Antibody Fv design against small ribosomal subunit protein bS6 from a Halanaerobiaceae bacterium

Target sequence: MTRLYETAFVLRPDLEEEARDALLERIKGIITDNQGEIVEVDVWGNKKLAYEINKYDTGFYVIMTFKGGTALVKELERNFRILDGVLRSLVINKEG

Starting Fv, numbered sequentially along each chain: VH: EVQLVESGGGLVQPGGSLRLSCAASGFTVSDDWIHWVRQAPGKGLEWIGEIKAGEDAKNVHEKFKDRFTISVDKAKNSAYLQMNSLRAEDTAVYYCTRMDTWGSADGDNDVWGQGTLVTVSS VL: DIQLTQSPSSLSASVGDRVTITCRASESLNGFPYILLQWYQQKPGKAPKLLIYAASYLQSGVPSRFSGSGSGTDFTLTISSLQPEDFATYYCQQAEGGPTFGQGTKLEIK

Structure prediction before any mutation:
């Protein structure tokens, strides 16, 4: 039915705290609205990027562990691309 | 259907300029990271740079910053590679691609154009 | 720049063989939060195709005979039972620094 996934995503460091928190809640909502279960949210905060993106040398890192199906993963990855304020993301299947 | 199509390649003399186009269909080009990668004849892949216009973010490899510029035209749903002061060593097939340098779990995110050949010769 | 050196530069093998291609990084890829090392396949006249991401995770739709492993400076792509359609050039790519590709490994099938 479901599998254990992990996602790391990097938000723009210049987001106001309120806007950043709202974006994080929206990302959580995508998971729960698509029959997913959030297992853990690990907020690492601002960290130096592996390499600078022209304008940014830091990013706001969040690691989330969740359970869900492949349809959820597709929807989550789609939203990471279009949501304003998401610089980078990756989803891995922890069971495969 | 998600598609990228490069155009604008051709023969140019050393010192000349060319603008390559990357027309996107099936998605909004400014929403995604768009990269330029080139491949000289018989050689390997070389990353040039990336742009995510919706986030006002771009990065061009130091080797190319002085001569190459990446941009997006949202109205035409297209990305561009402006190449100036071209040299023989710039002869290559140029690809535009929607990819994430971190990789992607979903194969549908990895989209490449067919490539456009640039030949720099006197 | 982090340089990636692949070996061998080329090889020939038979259908059914186990094939191993290596990629060595000029400095350690630290793996935080993931090791940003990918493997691409490119067939003649075609654009590259992603096979492996984050060193060891298989892209959707890629056959399970492909696998990736490694850490630090040393990474490996393995094809457990070579098929005729695996004739291609393989590239590793890292994004721990500014993105770079290895020089490629050409695989020819006898």
């Amino acid at each position: 039915m479901t599998r254990l996934y992990e996602t790391a995503f990097v938000l723009r460091p210049d987001l106001e705290e309120e806007a950043r928190d709202a974006l994080l809640e929206r990302i959580k909502g995508i998971i729960t609205d698509n029959q997913g279960e959030i297992v853990e949210v690990d907020v690492w905060g601002n960290k130096k990027l592996a390499y600078e993106i022209n304008k940014y040398d830091t990013g706001f890192y969040v690691i989330m562990t969740f359970k869900g199906g492949t349809a959820l993963v597709k929807e989550l990855e789609r939203n990471f691309r279009i949501l304003d304020g998401v610089l980078r993301s990756l989803v891995i299947n922890k069971e495969g | 259907e998600v598609q990228l199509v490069e155009s604008g390649g051709g023969l140019v003399q050393p010192g000349g300029s060319l603008r390559l186009s990357c027309a996107a269909s099936g998605f909004t080009v400014s929403d995604d990271w768009i990269h330029w990668v080139r491949q000289a004849p018989g050689k390997g892949l070389e990353w040039i740079g990336e742009i995510k216009a919706g986030e006002d973010a771009k990065n061009v490899h130091e080797k190319f910053k002085d001569r190459f510029t990446i941009s997006v035209d949202k109205a035409k749903n297209s990305a561009y590679l402006q190449m100036n002061s071209l040299r023989a060593e710039d002869t290559a097939v140029y690809y535009c691609t929607r990819m994430d340098t971190w990789g992607s779990a979903d194969g549908d995110n990895d989209v490449w154009g067919q490539g456009t050949l640039v030949t720099v010769s006197s | 720049d982090i340089q990636l050196t692949q070996s061998p530069s080329s090889l020939s093998a038979s259908v059914g063989d186990r094939v191993t291609i290596t990629c060595r990084a000029s400095e350690s890829l630290n793996g935080f939060p993931y090791i940003l090392l990918q493997w691409y396949q490119q067939k003649p006249g075609k654009a590259p195709k992603l096979l492996i991401y984050a060193a060891s995770y298989l892209q959707s739709g890629v056959p399970s005979r492909f696998s990736g492993s490694g850490s630090g400076t040393d990474f490996t792509l393995t094809i457990s039972s070579l098929q005729p359609e695996d004739f291609a050039t393989y590239y590793c790519q890292q994004a721990e620094g500014g993105p770079t590709f290895g020089q490629g490994t050409k695989l020819e099938i006898k």

All structures here were modeled rather than measured, so every effect on binding is a prediction.

Step 1. For the light Y34N + light G97P variant, predicted affinity fell relative to the baseline (the best design so far, here the starting Fv). In CDR-L1, Y34 had hydrogen-bonded to target E6 and lain against E6, A8, L90 and I92, whereas the shorter asparagine reached only L90 and I92. In CDR-L3, proline settled against target A50, and heavy E50 lost its hydrogen bond to target Y51. Either edit could have been responsible, and neither was kept.

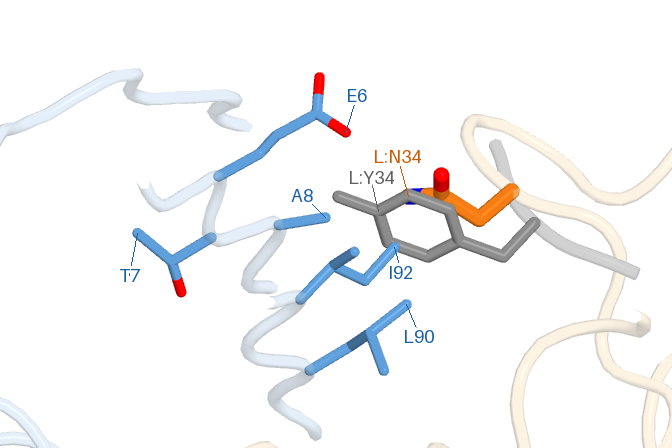
Light Y34N near target E6, A8, L90 and I92, with the old side chain in gray, the new one in orange and target residues in blue. In every panel, a dashed line is a polar contact in that particular model; some don't hold up in repeat predictions, and the text doesn't count them.

Step 2. Following light P33D, predicted binding was essentially unaltered. This CDR-L1 proline had touched target A8, W44 and I63, and aspartate retained only W44. Neighboring light F32 picked up A8, which may have compensated. The baseline kept its proline.

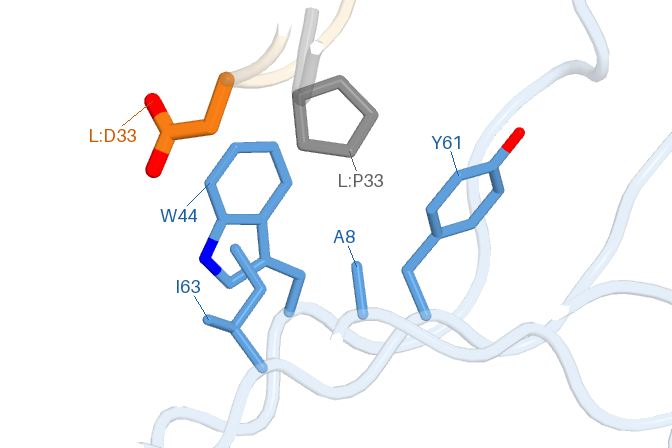
Light P33D with target A8, W44, Y61 and I63.

Step 3. Grafting heavy D56Y + heavy R98Y onto the baseline loosened its modeled grip on the target. In CDR-H3, tyrosine replaced a like-charge approach to target R81 with packing and a hydrogen bond. In CDR-H2, position 56 went from grazing target K55 to grazing N54. However, heavy W33 and K52 lost their hydrogen bonds to the backbone of target L87 and V86, respectively, perhaps outweighing the local gain. The pair was dropped.

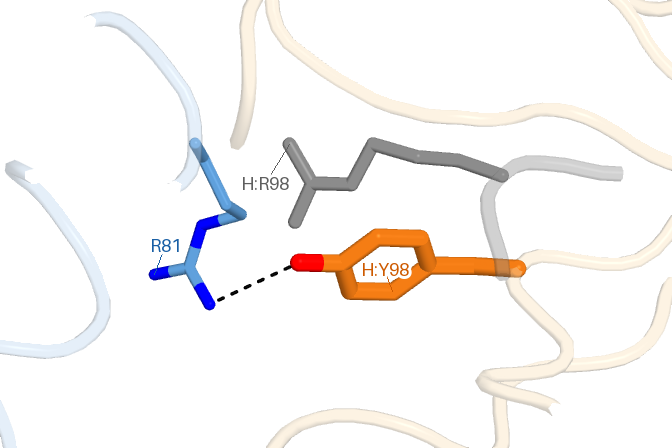
Heavy R98Y beside target R81.

Step 4. With heavy E55A + light E96D in place, the binder was predicted to outbind the baseline. E55, in CDR-H2, had formed a salt bridge with target R12 and a hydrogen bond to the G85 backbone, but it also sat against the negative D84. Alanine gave up both bonds and removed the repulsion, while heavy K52 gained hydrogen bonds to the backbone of target F80 and L83. Light 96, in CDR-L3, stayed marginal near target A50. The contacts suggested E55A mattered more, though neither edit was tested alone. Both entered the baseline.

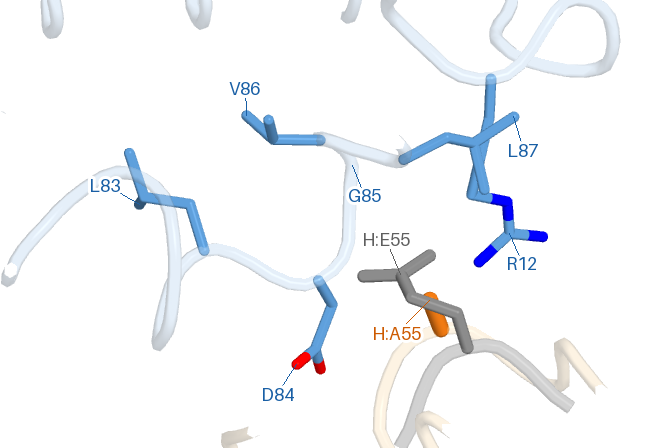
Heavy E55A with target R12 and the stretch from L83 to L87.

Step 5. Against the baseline, the light Y53G + light G97T variant lost heavily on predicted affinity. The framework residue Y53 had covered target L90, and glycine made no lasting contact. Threonine at light 97 only skimmed target A50 and Y51, as glycine had. Removing an aromatic ring from a hydrophobic patch was a plausible cause, but so was constraining CDR-L3. Both edits were discarded.

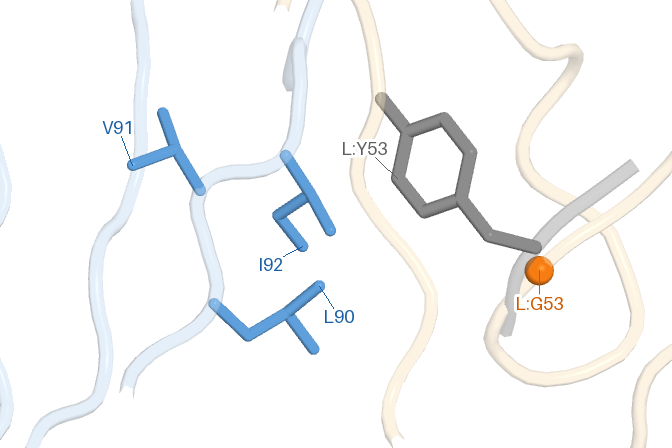
Light Y53G beside target L90, V91 and I92.

Step 6. For the light F32G variant, computed affinity fell below that of the baseline. The CDR-L1 phenylalanine had rested against target W44, K47 and Y61, and glycine held none of them. Heavy K52 also lost its bonds to the backbone of target F80 and L83. The ring probably helped anchor the Fv on this largely aromatic surface, and it was retained.

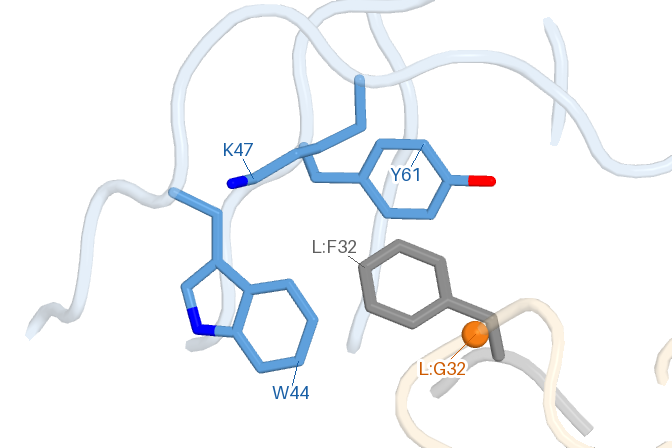
Light F32G with target W44, K47 and Y61.

Step 7. Following heavy T101V, predicted binding was enhanced. The CDR-H3 threonine had hydrogen-bonded to target Y51, while valine, similar in shape but nonpolar, only brushed Y51 and R88. Light Y53 gained a hydrogen bond to the target V91 backbone. The contacts did not clearly explain the gain, though the hydroxyl may have cost more to desolvate than its bond returned. T101V joined the baseline.

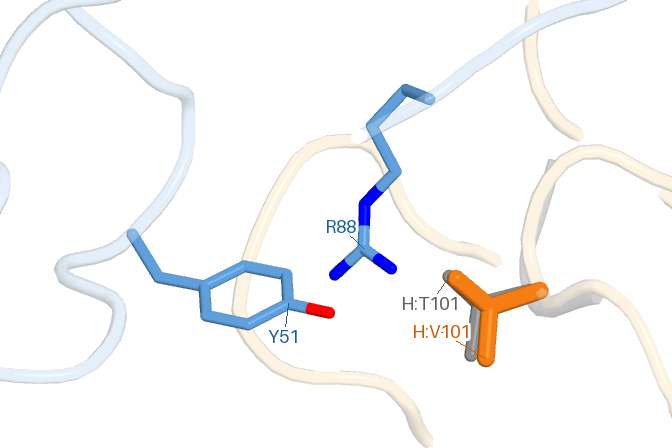
Heavy T101V near target Y51 and R88.

Step 8. Grafting light G97P alone onto the baseline greatly loosened its predicted grip. As in step 1, proline added contact with target A50 while heavy E50 lost its hydrogen bond to target Y51. All the variants that replaced this glycine had fared worse, suggesting that CDR-L3 needed its backbone freedom or small size. Glycine stayed.

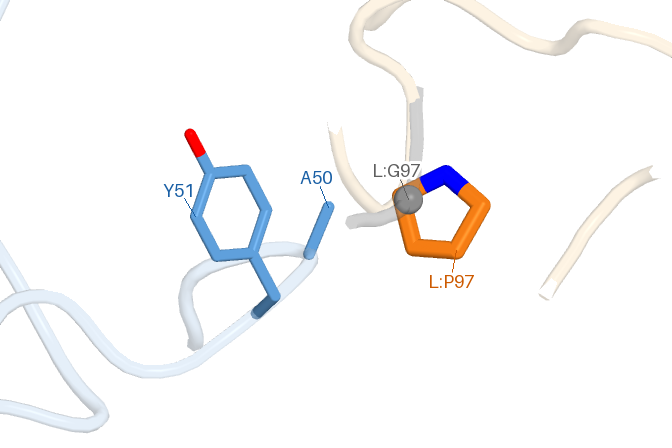
Light G97P beside target A50 and Y51.

Step 9. With heavy D100Y in place, the binder was predicted to underperform the baseline by a wide margin. The CDR-H3 aspartate had made only glancing contact with target S89, and tyrosine reached over to R81. Meanwhile heavy W33 lost its packing against target L87, and heavy K52 its bond to the F80 backbone. The bulky ring may have unsettled these neighbors, and the edit was not kept.

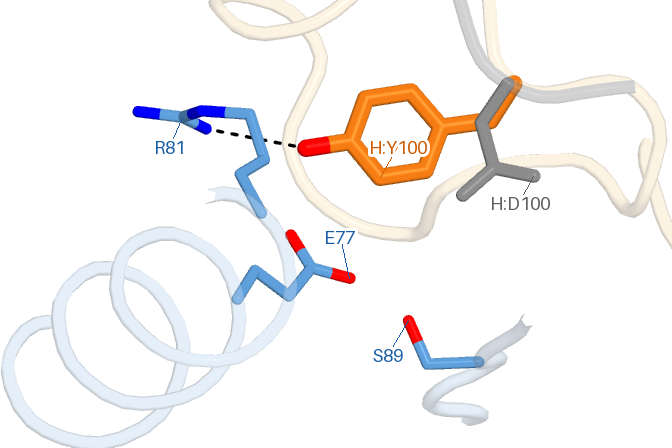
Heavy D100Y with target E77, R81 and S89.

Step 10. Against the baseline, the heavy S104D variant lost on modeled affinity. The CDR-H3 serine had sat loosely by target E77 and L90. Aspartate put a negative charge next to E77, and heavy N109 lost its hydrogen bond to that glutamate. Repulsion was the likely cause, and serine remained.

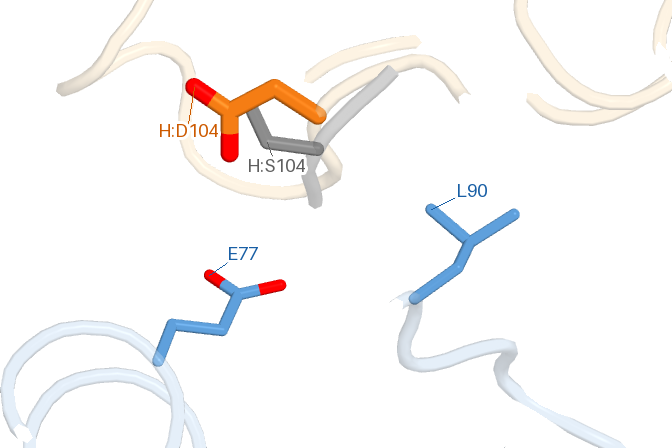
Heavy S104D near target E77 and L90.

Step 11. For the light A95N variant, predicted affinity fell sharply relative to the baseline. This CDR-L3 position was peripheral with either residue, alanine grazing target A50 and asparagine A50 and Y51. Heavy K58 lost a backbone hydrogen bond to target N54, but the contacts hardly accounted for so large a drop. The larger polar side chain may have fitted poorly within the Fv. It was not carried forward.

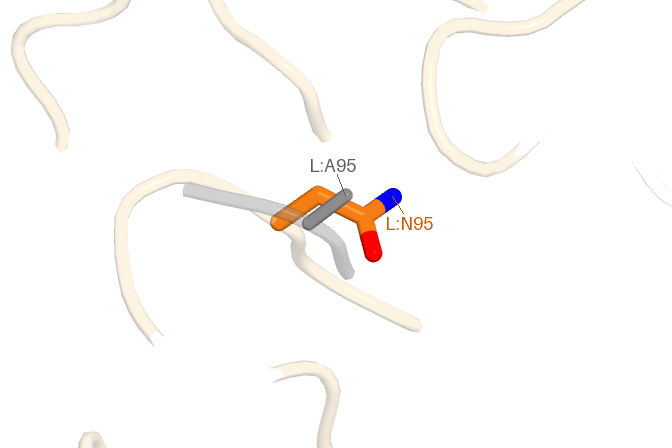
Light A95N, with no target residue close enough to be drawn.

Step 12. Following heavy D100S, modeled binding was enhanced. Serine skimmed target S89 just as aspartate had, and no contact change explained the improvement. Taken with step 9, the result suggested that this position suited a small neutral residue, which avoided both a charge with no target partner and the bulk of tyrosine. D100S became part of the baseline.

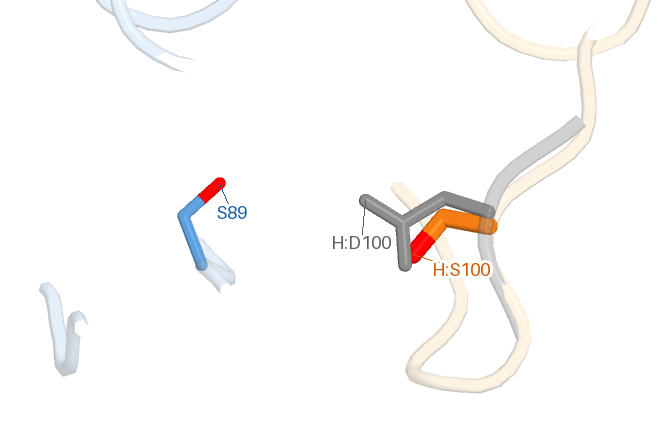
Heavy D100S beside target S89.

Step 13. Grafting heavy E50K onto the baseline severely loosened its computed grip. The CDR-H2 glutamate had formed a salt bridge with target R88 and a hydrogen bond to Y51. Lysine lost both and bonded to N54 instead. The Fv shifted on the target, and heavy W33 came away from target I53 and L87. Reversing the charge opposite R88 probably dislodged this part of the interface, so glutamate was kept.

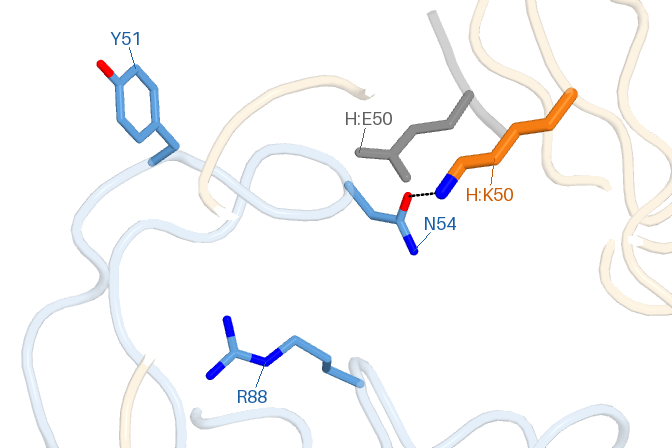
Heavy E50K with target Y51, N54 and R88.

Step 14. With heavy D56R in place, the binder was predicted to underperform the baseline. By this stage, D56 in CDR-H2 formed a salt bridge with target K55. Arginine preserved the backbone hydrogen bond to target N54 but could not pair with a lysine. The drop suggested a preference for an acid here, consistent with step 3, and the edit was dropped.

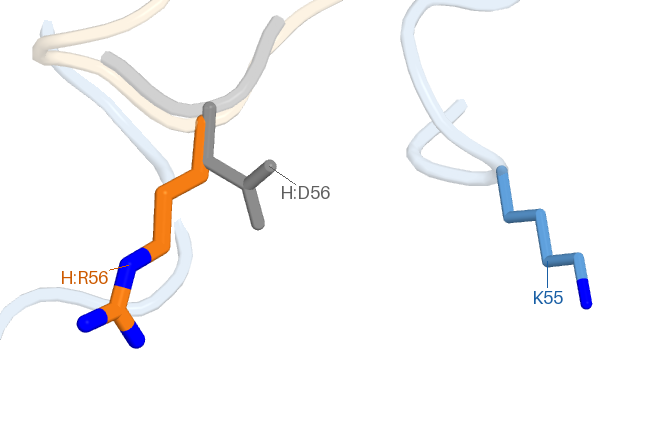
Heavy D56R beside target K55.

Step 15. Against the baseline, the heavy S104A variant roughly tied on predicted affinity. Alanine, like serine, made only faint contact with target E77 and L90. The hydroxyl therefore seemed dispensable, and the loss in step 10 more likely came from the added charge. The baseline was left as it was.

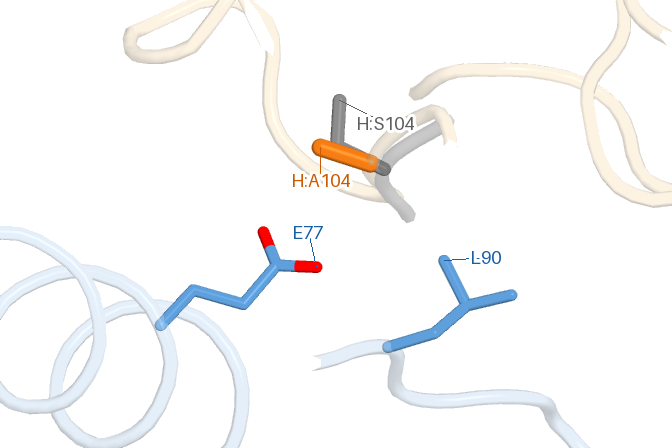
Heavy S104A near target E77 and L90.

The best design was that of step 12, carrying heavy E55A + heavy D100S + heavy T101V + light E96D. It had a confidently modeled interface and was predicted to bind far better than the starting Fv.

Final sequence: VH: EVQLVESGGGLVQPGGSLRLSCAASGFTVSDDWIHWVRQAPGKGLEWIGEIKAGADAKNVHEKFKDRFTISVDKAKNSAYLQMNSLRAEDTAVYYCTRMSVWGSADGDNDVWGQGTLVTVSS VL: DIQLTQSPSSLSASVGDRVTITCRASESLNGFPYILLQWYQQKPGKAPKLLIYAASYLQSGVPSRFSGSGSGTDFTLTISSLQPEDFATYYCQQADGGPTFGQGTKLEIK

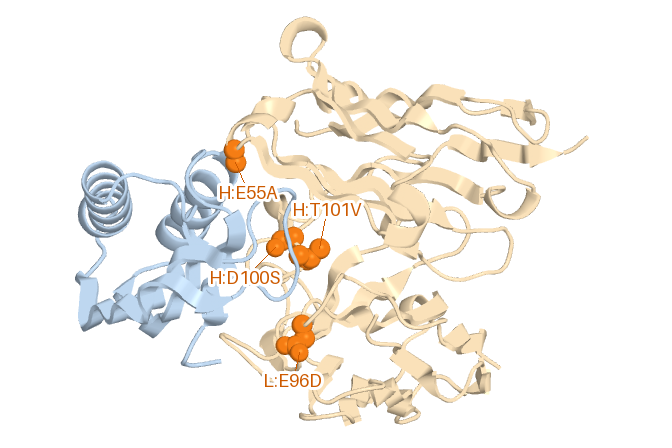
The final complex, with the target in pale blue, the binder in pale orange and side chains that differ from the start as orange spheres.

The predictions favored aromatic side chains over the target's exposed strands. Light F32 covered target W44, K47 and Y61, and removing it alone weakened modeled binding. Light Y34 and Y53 lay over the patch around target L90, although their removal was tested only alongside other edits. Heavy W33 and W102 flanked target R88 but were never varied.

They also favored acids opposite basic target residues, above all heavy E50 at R88, and also heavy D56 at K55. Untested salt bridges joined heavy D32 to target R81 and heavy D106 and D108 to target K74, while heavy K52 bonded to the target backbone at R81, L83 and V86.

Where contact was light, the models preferred modest, uncharged residues: serine at heavy 100, valine at heavy 101, serine or alanine at heavy 104, alanine at light 95, glycine at light 97 and probably alanine at heavy 55. They disfavored positive charge facing target R88 or K55, added negative charge beside target E77, bulk at heavy 100, and larger or stiffer residues at light 95 and 97.